Side-chain substitutions in a nanobody against a Streptomyces proteinase inhibitor

The target is an SSI family serine proteinase inhibitor from Streptomyces: MNRLTRTAALAATLMATCLLAPGTTAHAASGDWLSLTVTRPGTTGGDTRAALLLCDPPQGHPKAAEACAELAAADGDFSRLGDKDTLCPLIYAPVRASAQGSWHGKRIDFERTYGNACEMGAETGSVFALEG

The starting nanobody, numbered sequentially along its chain, is: QVQLVESGGGLVQAGGSLRLSCAASGSIFSTNTVGWYRQAPGKQRELVAAINSRGRTEYADSVKGRFTLSRDNAKNTVYLQMNSLKPEDTAVYYCNVAGDGDYWGQGTQVTVSS

A model of the two together, with the target as the first chain:
């Protein structure tokens, strides 16, 4: 019985150290995050892809580093995303993109339907590239 | 649903000019490629010109140098300036967003006489 009590005390000490979160962890929890969806309505039912994008560090998204960099360059303004020179094919395959979350303390509530995935990529860059 | 209204068609002599307008409703217009198509009697509808949301254009070979496509996203309107018109340009002209088969208007008739 006396040999086991020493190991239990050391384990409890390590757990208490990990729980010390003076302000900084709460600060991180108020950071940037986006709940992203892309829905392709069709005859087989809607295909939906979803991700929770975090940016400090970039994670939760197939192209998290790129998406976060593009959002930072646009300061979270979705109208500033994308590429001006892309001319997409006139093939109708609609996709619905939505984003809800927080960016630099501002609420994000974005929703847009695009005529196809090329149009979505041209307008939003990597942010809705959820296919991997 | 996008509602599309084409206008500006008419009768013109060869070598003349017309300016077509396409007015649309809905947010899909300002963020998608718009195409102008034409259909002559007994022929398939063909793409004539396309313009992306930011103003980049492409044209069918048969109209390059004669037709100019532009857009005003604030007014949800696309303009097709047709110069040096030929009898083979005679057709009903349609605009369409993203090639959506459900978003066709009634079109506007262009007739070019010799």
């Amino acid at each position: 019985m006396n040999r086991l009590t020493r190991t239990a005390a050391l384990a409890a000490t390590l757990m208490a150290t990990c729980l010390l979160a003076p302000g900084t962890t709460a600060h991180a929890a108020s950071g940037d995050w986006l709940s992203l969806t892309v829905t392709r309505p069709g005859t087989t039912g809607g295909d939906t892809r979803a991700a929770l994008l975090l940016c400090d560090p970039p994670q939760g998204h197939p192209k998290a580093a790129e998406a976060c960099a593009e959002l930072a360059a646009a300061d979270g303004d979705f109208s500033r995303l994308g590429d001006k020179d892309t001319l997409c094919p006139l093939i109708y395959a609609p996709v619905r993109a939505s984003a809800q979350g927080s960016w630099h303390g501002k609420r994000i509530d974005f929703e847009r339907t695009y005529g196809n995935a090329c149009e979505m990529g041209a307008e939003t860059g990597s942010v809705f590239a959820l296919e991997g | 649903q996008v509602q599309l209204v084409e206008s500006g068609g008419g009768l013109v002599q060869a070598g003349g000019s017309l300016r077509l307008s396409c007015a649309a409703s809905g947010s899909i217009f300002s963020t998608n490629t718009v195409g102008w198509y034409r259909q002559a009697p007994g022929k398939q509808r063909e793409l004539v010109a396309a313009i992306n949301s930011r103003g980049r254009t492409e044209y069918a070979d048969s109209v390059k140098g004669r037709f100019t496509l532009s857009r005003d996203n604030a007014k949800n309107t696309v303009y097709l300036q047709m110069n040096s018109l030929k009898p083979e340009d005679t057709a009903v002209y349609y605009c369409n967003v993203a090639g959506d088969g459900d978003y066709w208007g009634q079109g506007t008739q262009v007739t070019v006489s010799s």

All structures and outcomes described here come from computation, and none has been measured in an experiment.

The first variant makes two substitutions in the nanobody's CDR3, G99->A and G101->Q, and is predicted to bind far better. G99 only grazes target L90 and Y92, whereas A99 lies lightly against target Y92 and T113 through G115. Q101 brushes target Y92, where glycine made no lasting contact. Nearby, binder A98 gains packing and D100 a backbone hydrogen bond with that tyrosine. In CDR1, T31 trades packing on target Y114 for a backbone hydrogen bond to target R112, and N32 loses contacts. Replacing two flexible glycines may steady the loop, though their contributions cannot be separated. This variant becomes the running best.

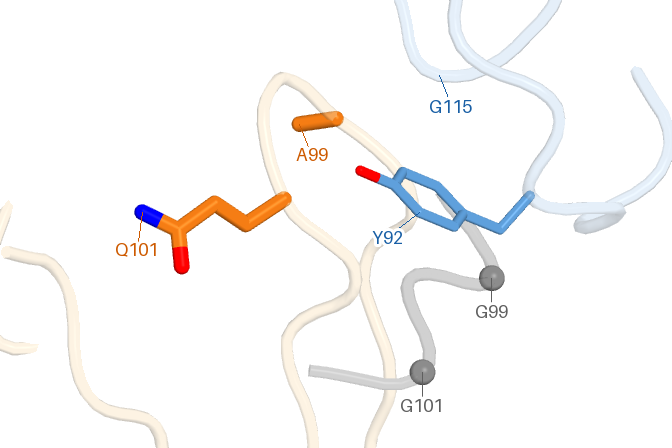
G99->A and G101->Q near target Y92 and G115, with the old binder laid onto the new pose, old side chains in gray, new ones in orange and target residues in blue. Dashes in these pictures mark polar contacts in a single prediction; the discussion ignores those that don't recur across predictions.

Next come T31->I in CDR1 and D100->W in CDR3, and predicted affinity falls sharply. In the running best, these positions make backbone hydrogen bonds to target R112 and Y92 respectively, and D100 also rests against target T113. The variant cannot be placed on the target with confidence. A bulky tryptophan might disturb the CDR3 fit, but either substitution could be responsible, and neither is kept.

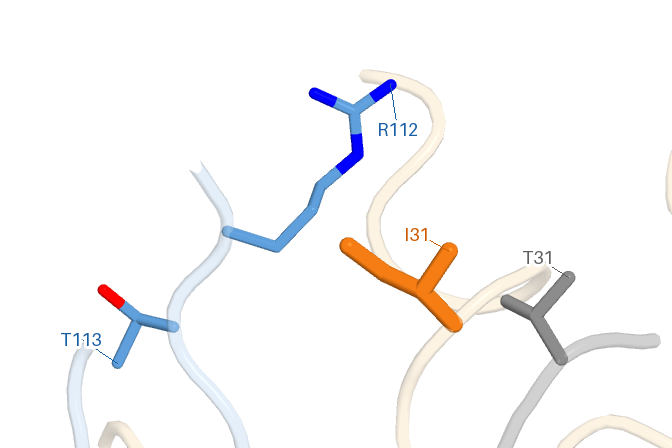
T31->I beside target R112 and T113.

Pairing N52->I in CDR2 with D100->F in CDR3 makes the modelled interaction much weaker. N52 hydrogen-bonds to the backbone of target loop residues K84, D85 and T86 and sits against L87. Isoleucine has no polar side-chain group to make such bonds, while phenylalanine again puts a large ring at position 100. No reliable bound arrangement emerges, and the running best stands.

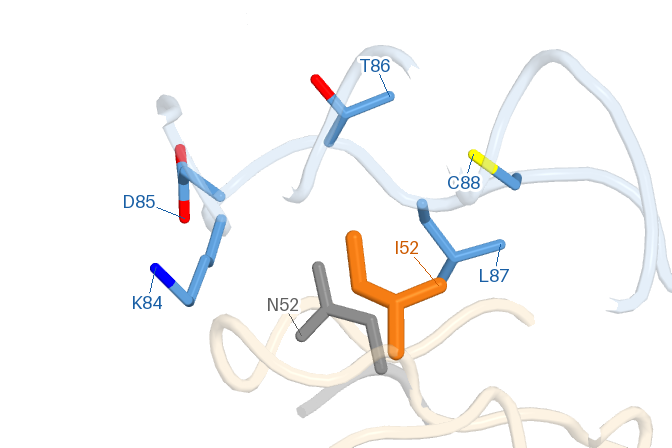
N52->I near target K84 through C88, with the variant laid onto the earlier design's pose.

With N52->H and S53->L, both in CDR2, the nanobody is predicted to bind far worse. Histidine can form hydrogen bonds, but its ring differs from asparagine's amide in size and geometry and may not suit the target's backbone. Leucine puts a greasy group where serine lightly meets the charged target residues K84 and E123. These remain inferences, since the variant's position is uncertain, and both substitutions are dropped.

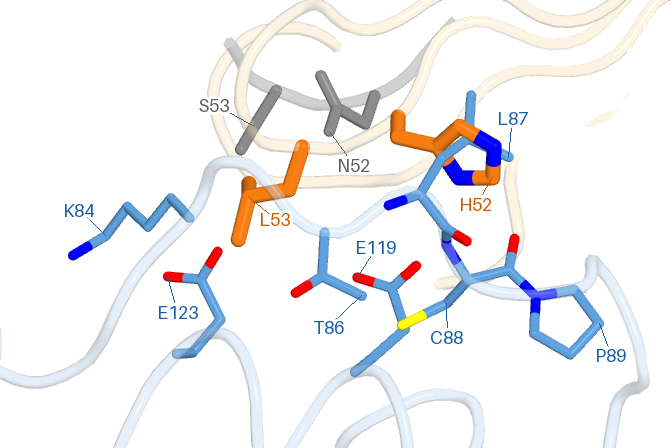
N52->H and S53->L near target K84, T86, L87, E119 and E123, with the variant laid onto the earlier design's pose.

The CDR3 substitutions A98->L and D102->G are predicted to destabilize the complex greatly. Both original residues lie against target Y92, and the variant has no dependable binding geometry. Leucine may crowd a space that suits alanine, while glycine removes a packing side chain and loosens the loop. The running best is unchanged.

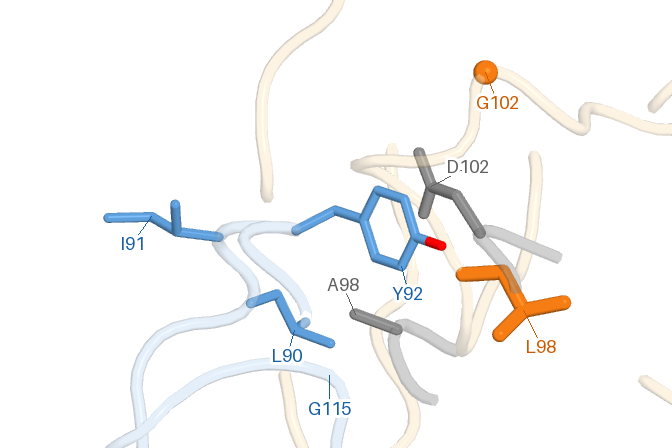
A98->L and D102->G near target L90, I91, Y92 and G115, with the variant laid onto the earlier design's pose.

On its own, D102->V is predicted to bind more weakly. Valine packs against target Y92 just as aspartate does, so the local contact does not explain the result. The losses lie elsewhere: binder T31 gives up its backbone hydrogen bond to target R112, and N52 its packing on target L87. The running best retains D102.

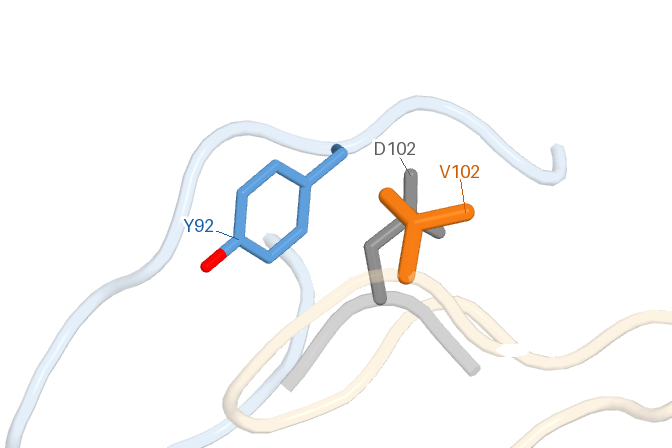
D102->V beside target Y92.

Predicted affinity falls steeply with T33->Y in CDR1 and R56->L in CDR2. T33 does two jobs with one small side chain, packing against target L90 and hydrogen-bonding to E119 on a target helix. Tyrosine also has a hydroxyl, but holds it much farther out and may not fit. R56 leans on target L87, which leucine could in principle do too, but the variant gives no trustworthy placement in which to check. Neither substitution is adopted.

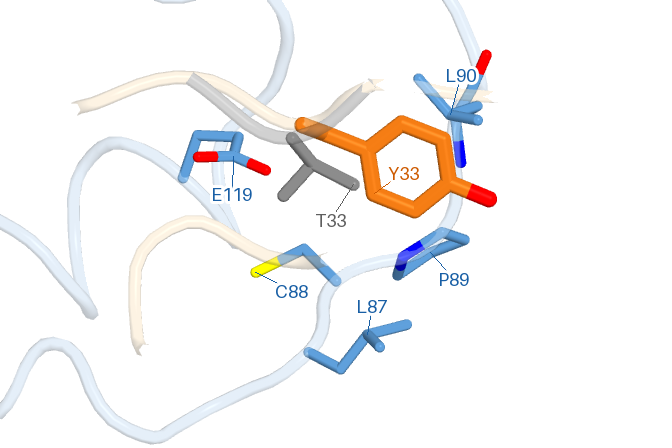
T33->Y near target L87, C88, P89, L90 and E119, with the variant laid onto the earlier design's pose.

A variant carrying R54->L and T57->R in CDR2 is predicted to bind much more weakly. R54 lies along target K84 and D85, and in the starting design it forms a salt bridge with target E123. Leucine removes a positive charge from these partly acidic surroundings, while the new arginine adds bulk where T57 only skims target L87. With the binding mode unresolved, the cause is uncertain, and the pair is set aside.

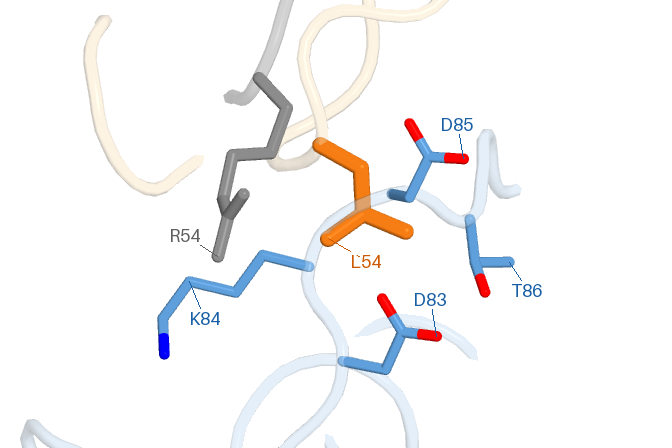
R54->L near target D83 through T86, with the variant laid onto the earlier design's pose.

With the single CDR1 substitution T31->Y, the modelled interaction gets stronger. Threonine offers a backbone hydrogen bond to target R112, whereas tyrosine packs against R112 and Y114 on the target's strand and reaches E123 on its helix. Binder T33 also regains a backbone hydrogen bond to target E119. A broad ring with a polar tip plausibly suits this patch of aromatic and long charged side chains. Y31 joins the running best.

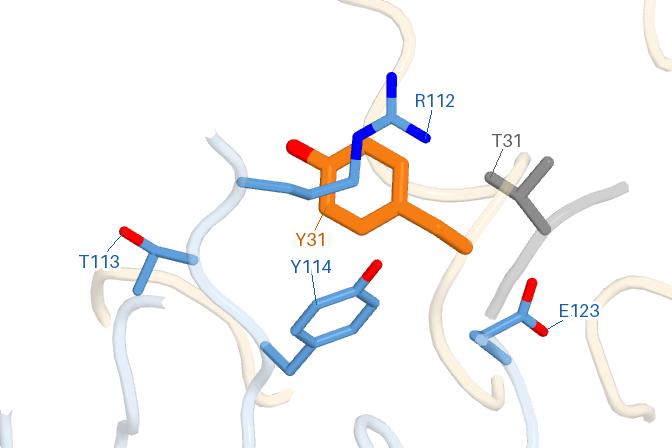
T31->Y near target R112, T113, Y114 and E123.

Combining S30->P in CDR1 with I51->L in CDR2 is predicted to destabilize the complex substantially. Little changes at these positions: proline loses serine's faint contact with target E123, and leucine, like isoleucine, just brushes target L87. However, binder Y31 no longer packs against target Y114 or E123, and T33 loses its backbone bond to target E119. Proline's rigid backbone may reshape CDR1, although an effect of L51 cannot be excluded. Both substitutions are discarded.

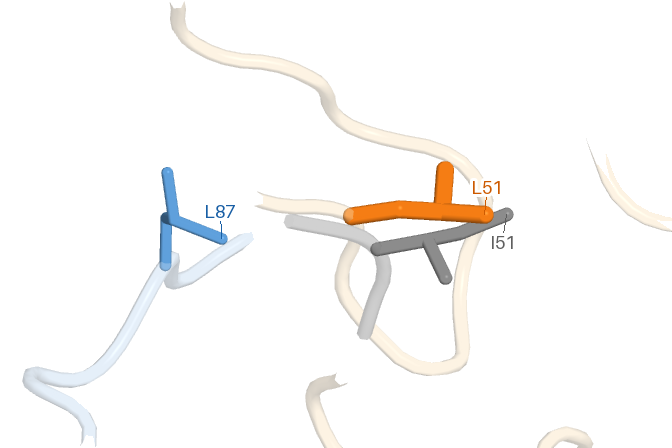
I51->L beside target L87.

The CDR1 pair S30->F and Y31->P is predicted to bind worse. F30 makes only glancing contact with target R112, in place of serine's with target E123. P31 packs against the same target residues as tyrosine, R112, Y114 and E123, so contacts alone do not account for the decline. The smaller ring may cover them less well, and the running best keeps S30 and Y31.

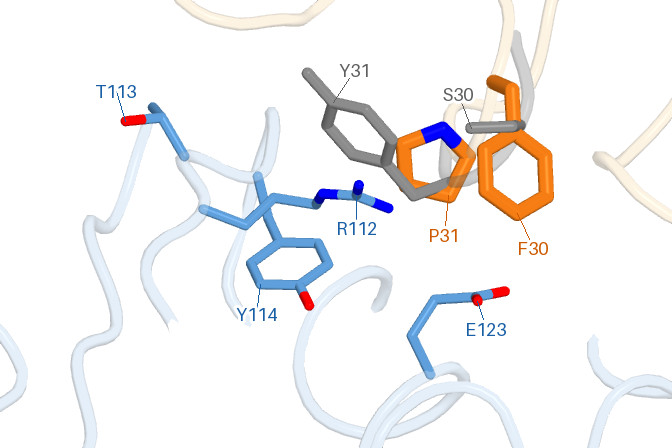
S30->F and Y31->P near target R112, T113, Y114 and E123.

When N32->S in CDR1 accompanies D102->V in CDR3, predicted affinity rises. Serine gives up asparagine's hydrogen bond to the backbone of target G115 and only grazes target E119. Valine maintains the packing on target Y92, and the binder's framework residue L47 gains packing on target L90. The smaller S32 may let the nanobody settle differently. Yet V102 alone was unfavorable before Y31 was present, and S32 has not been tried alone, so the gain cannot be assigned to either. Both enter the running best.

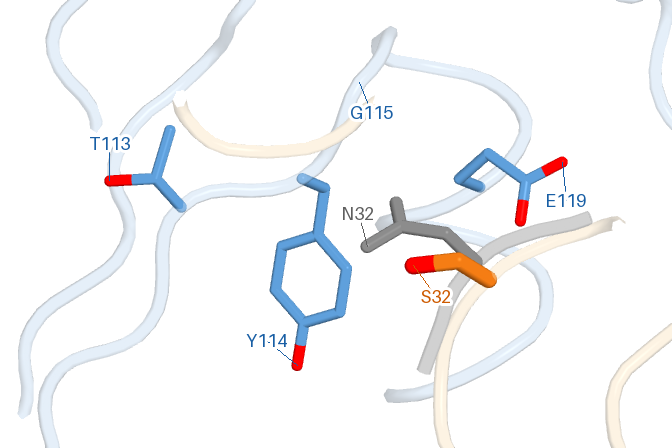
N32->S near target T113, Y114, G115 and E119.

The modelled interaction becomes far weaker with N52->Y and S53->R in CDR2. In the running best, N52 hydrogen-bonds to the backbone of target T86 and packs against L87, while S53 hydrogen-bonds to target E123. Arginine could in principle pair with that glutamate, but two much larger side chains may overfill the space, and no convincing bound structure results. The pair is not carried forward.

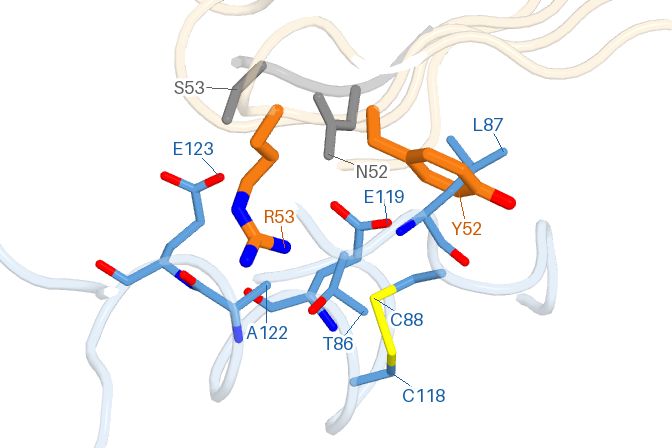
N52->Y and S53->R near target T86, L87, E119, A122 and E123, with the variant laid onto the earlier design's pose.

Introducing A99->E and V102->E into CDR3 makes predicted affinity fall. E99 packs on target T113 in place of alanine's scattered light contacts, and E102 still lies against target Y92. Binder Q101 gains a backbone hydrogen bond to that tyrosine, but D100 loses its packing on target T113. Two more negative charges around D100 may repel one another or be costly to shield from water. The running best stays as it is.

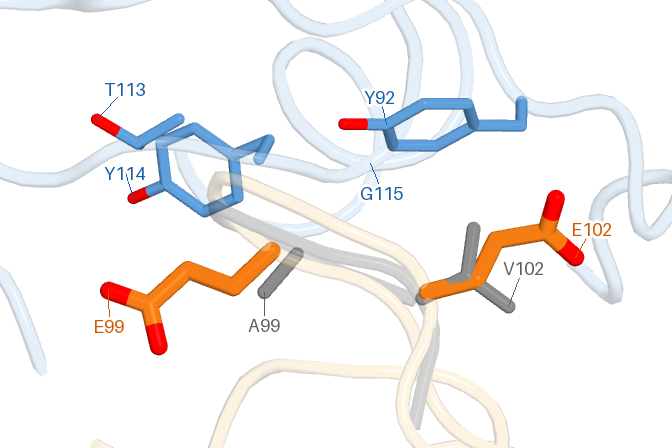
A99->E and V102->E near target Y92, T113, Y114 and G115.

The variant with Y31->H in CDR1 and S53->G in CDR2 is predicted to bind far worse. Histidine keeps the packing on target R112 and E123 but loses target Y114, and glycine lacks the hydroxyl that hydrogen-bonds to E123. Binder R56 gains a hydrogen bond to the backbone of target D85, which apparently does not compensate. Neither substitution is retained.

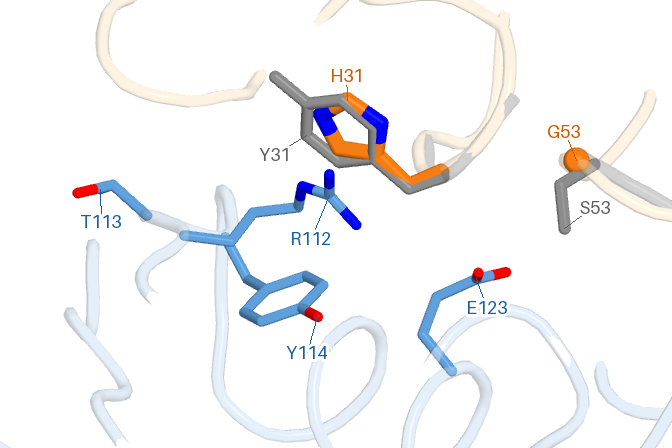
Y31->H and S53->G near target R112, T113, Y114 and E123.

The best design overall carries T31->Y, N32->S, G99->A, G101->Q and D102->V, and is predicted to bind far more tightly than the start, with a confidently modelled interface. Its sequence is: QVQLVESGGGLVQAGGSLRLSCAASGSIFSYSTVGWYRQAPGKQRELVAAINSRGRTEYADSVKGRFTLSRDNAKNTVYLQMNSLKPEDTAVYYCNVAADQVYWGQGTQVTVSS

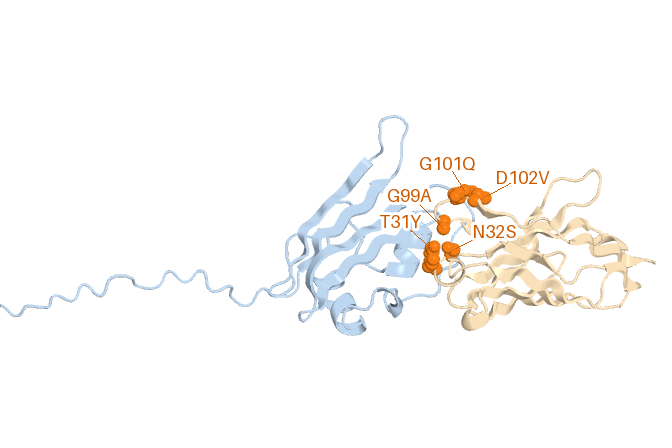
The whole final complex, with the target in pale blue, the binder in pale orange and the side chains that differ from the start as orange spheres.

Against this target, the predictions favor tyrosine at binder position 31, spanning target R112, Y114 and E123, the one gain traced to a single substitution. They also favor keeping compact polar side chains: T33 for target E119, N52 for the backbone of target T86, and S53 for target E123. Binder R54 adds a salt bridge to E123 and hydrogen bonds to the backbone of target L81 and A122. Packing surrounds two target leucines, with binder T33, Y37 and L47 against L90, and A50, N52 and E58 against L87. In CDR3, D100 and V102 meet target Y92, with A99 and Q101 favored as a pair and V102 only alongside Y31 and S32.

The predictions disfavor bulkier or greasier residues at binder positions 33, 52, 53, 98 and 100, loss of R54, proline at 30 or 31, and added negative charge in CDR3. Each of these was tried together with another substitution, so they are cautions about combinations more than rules for single positions.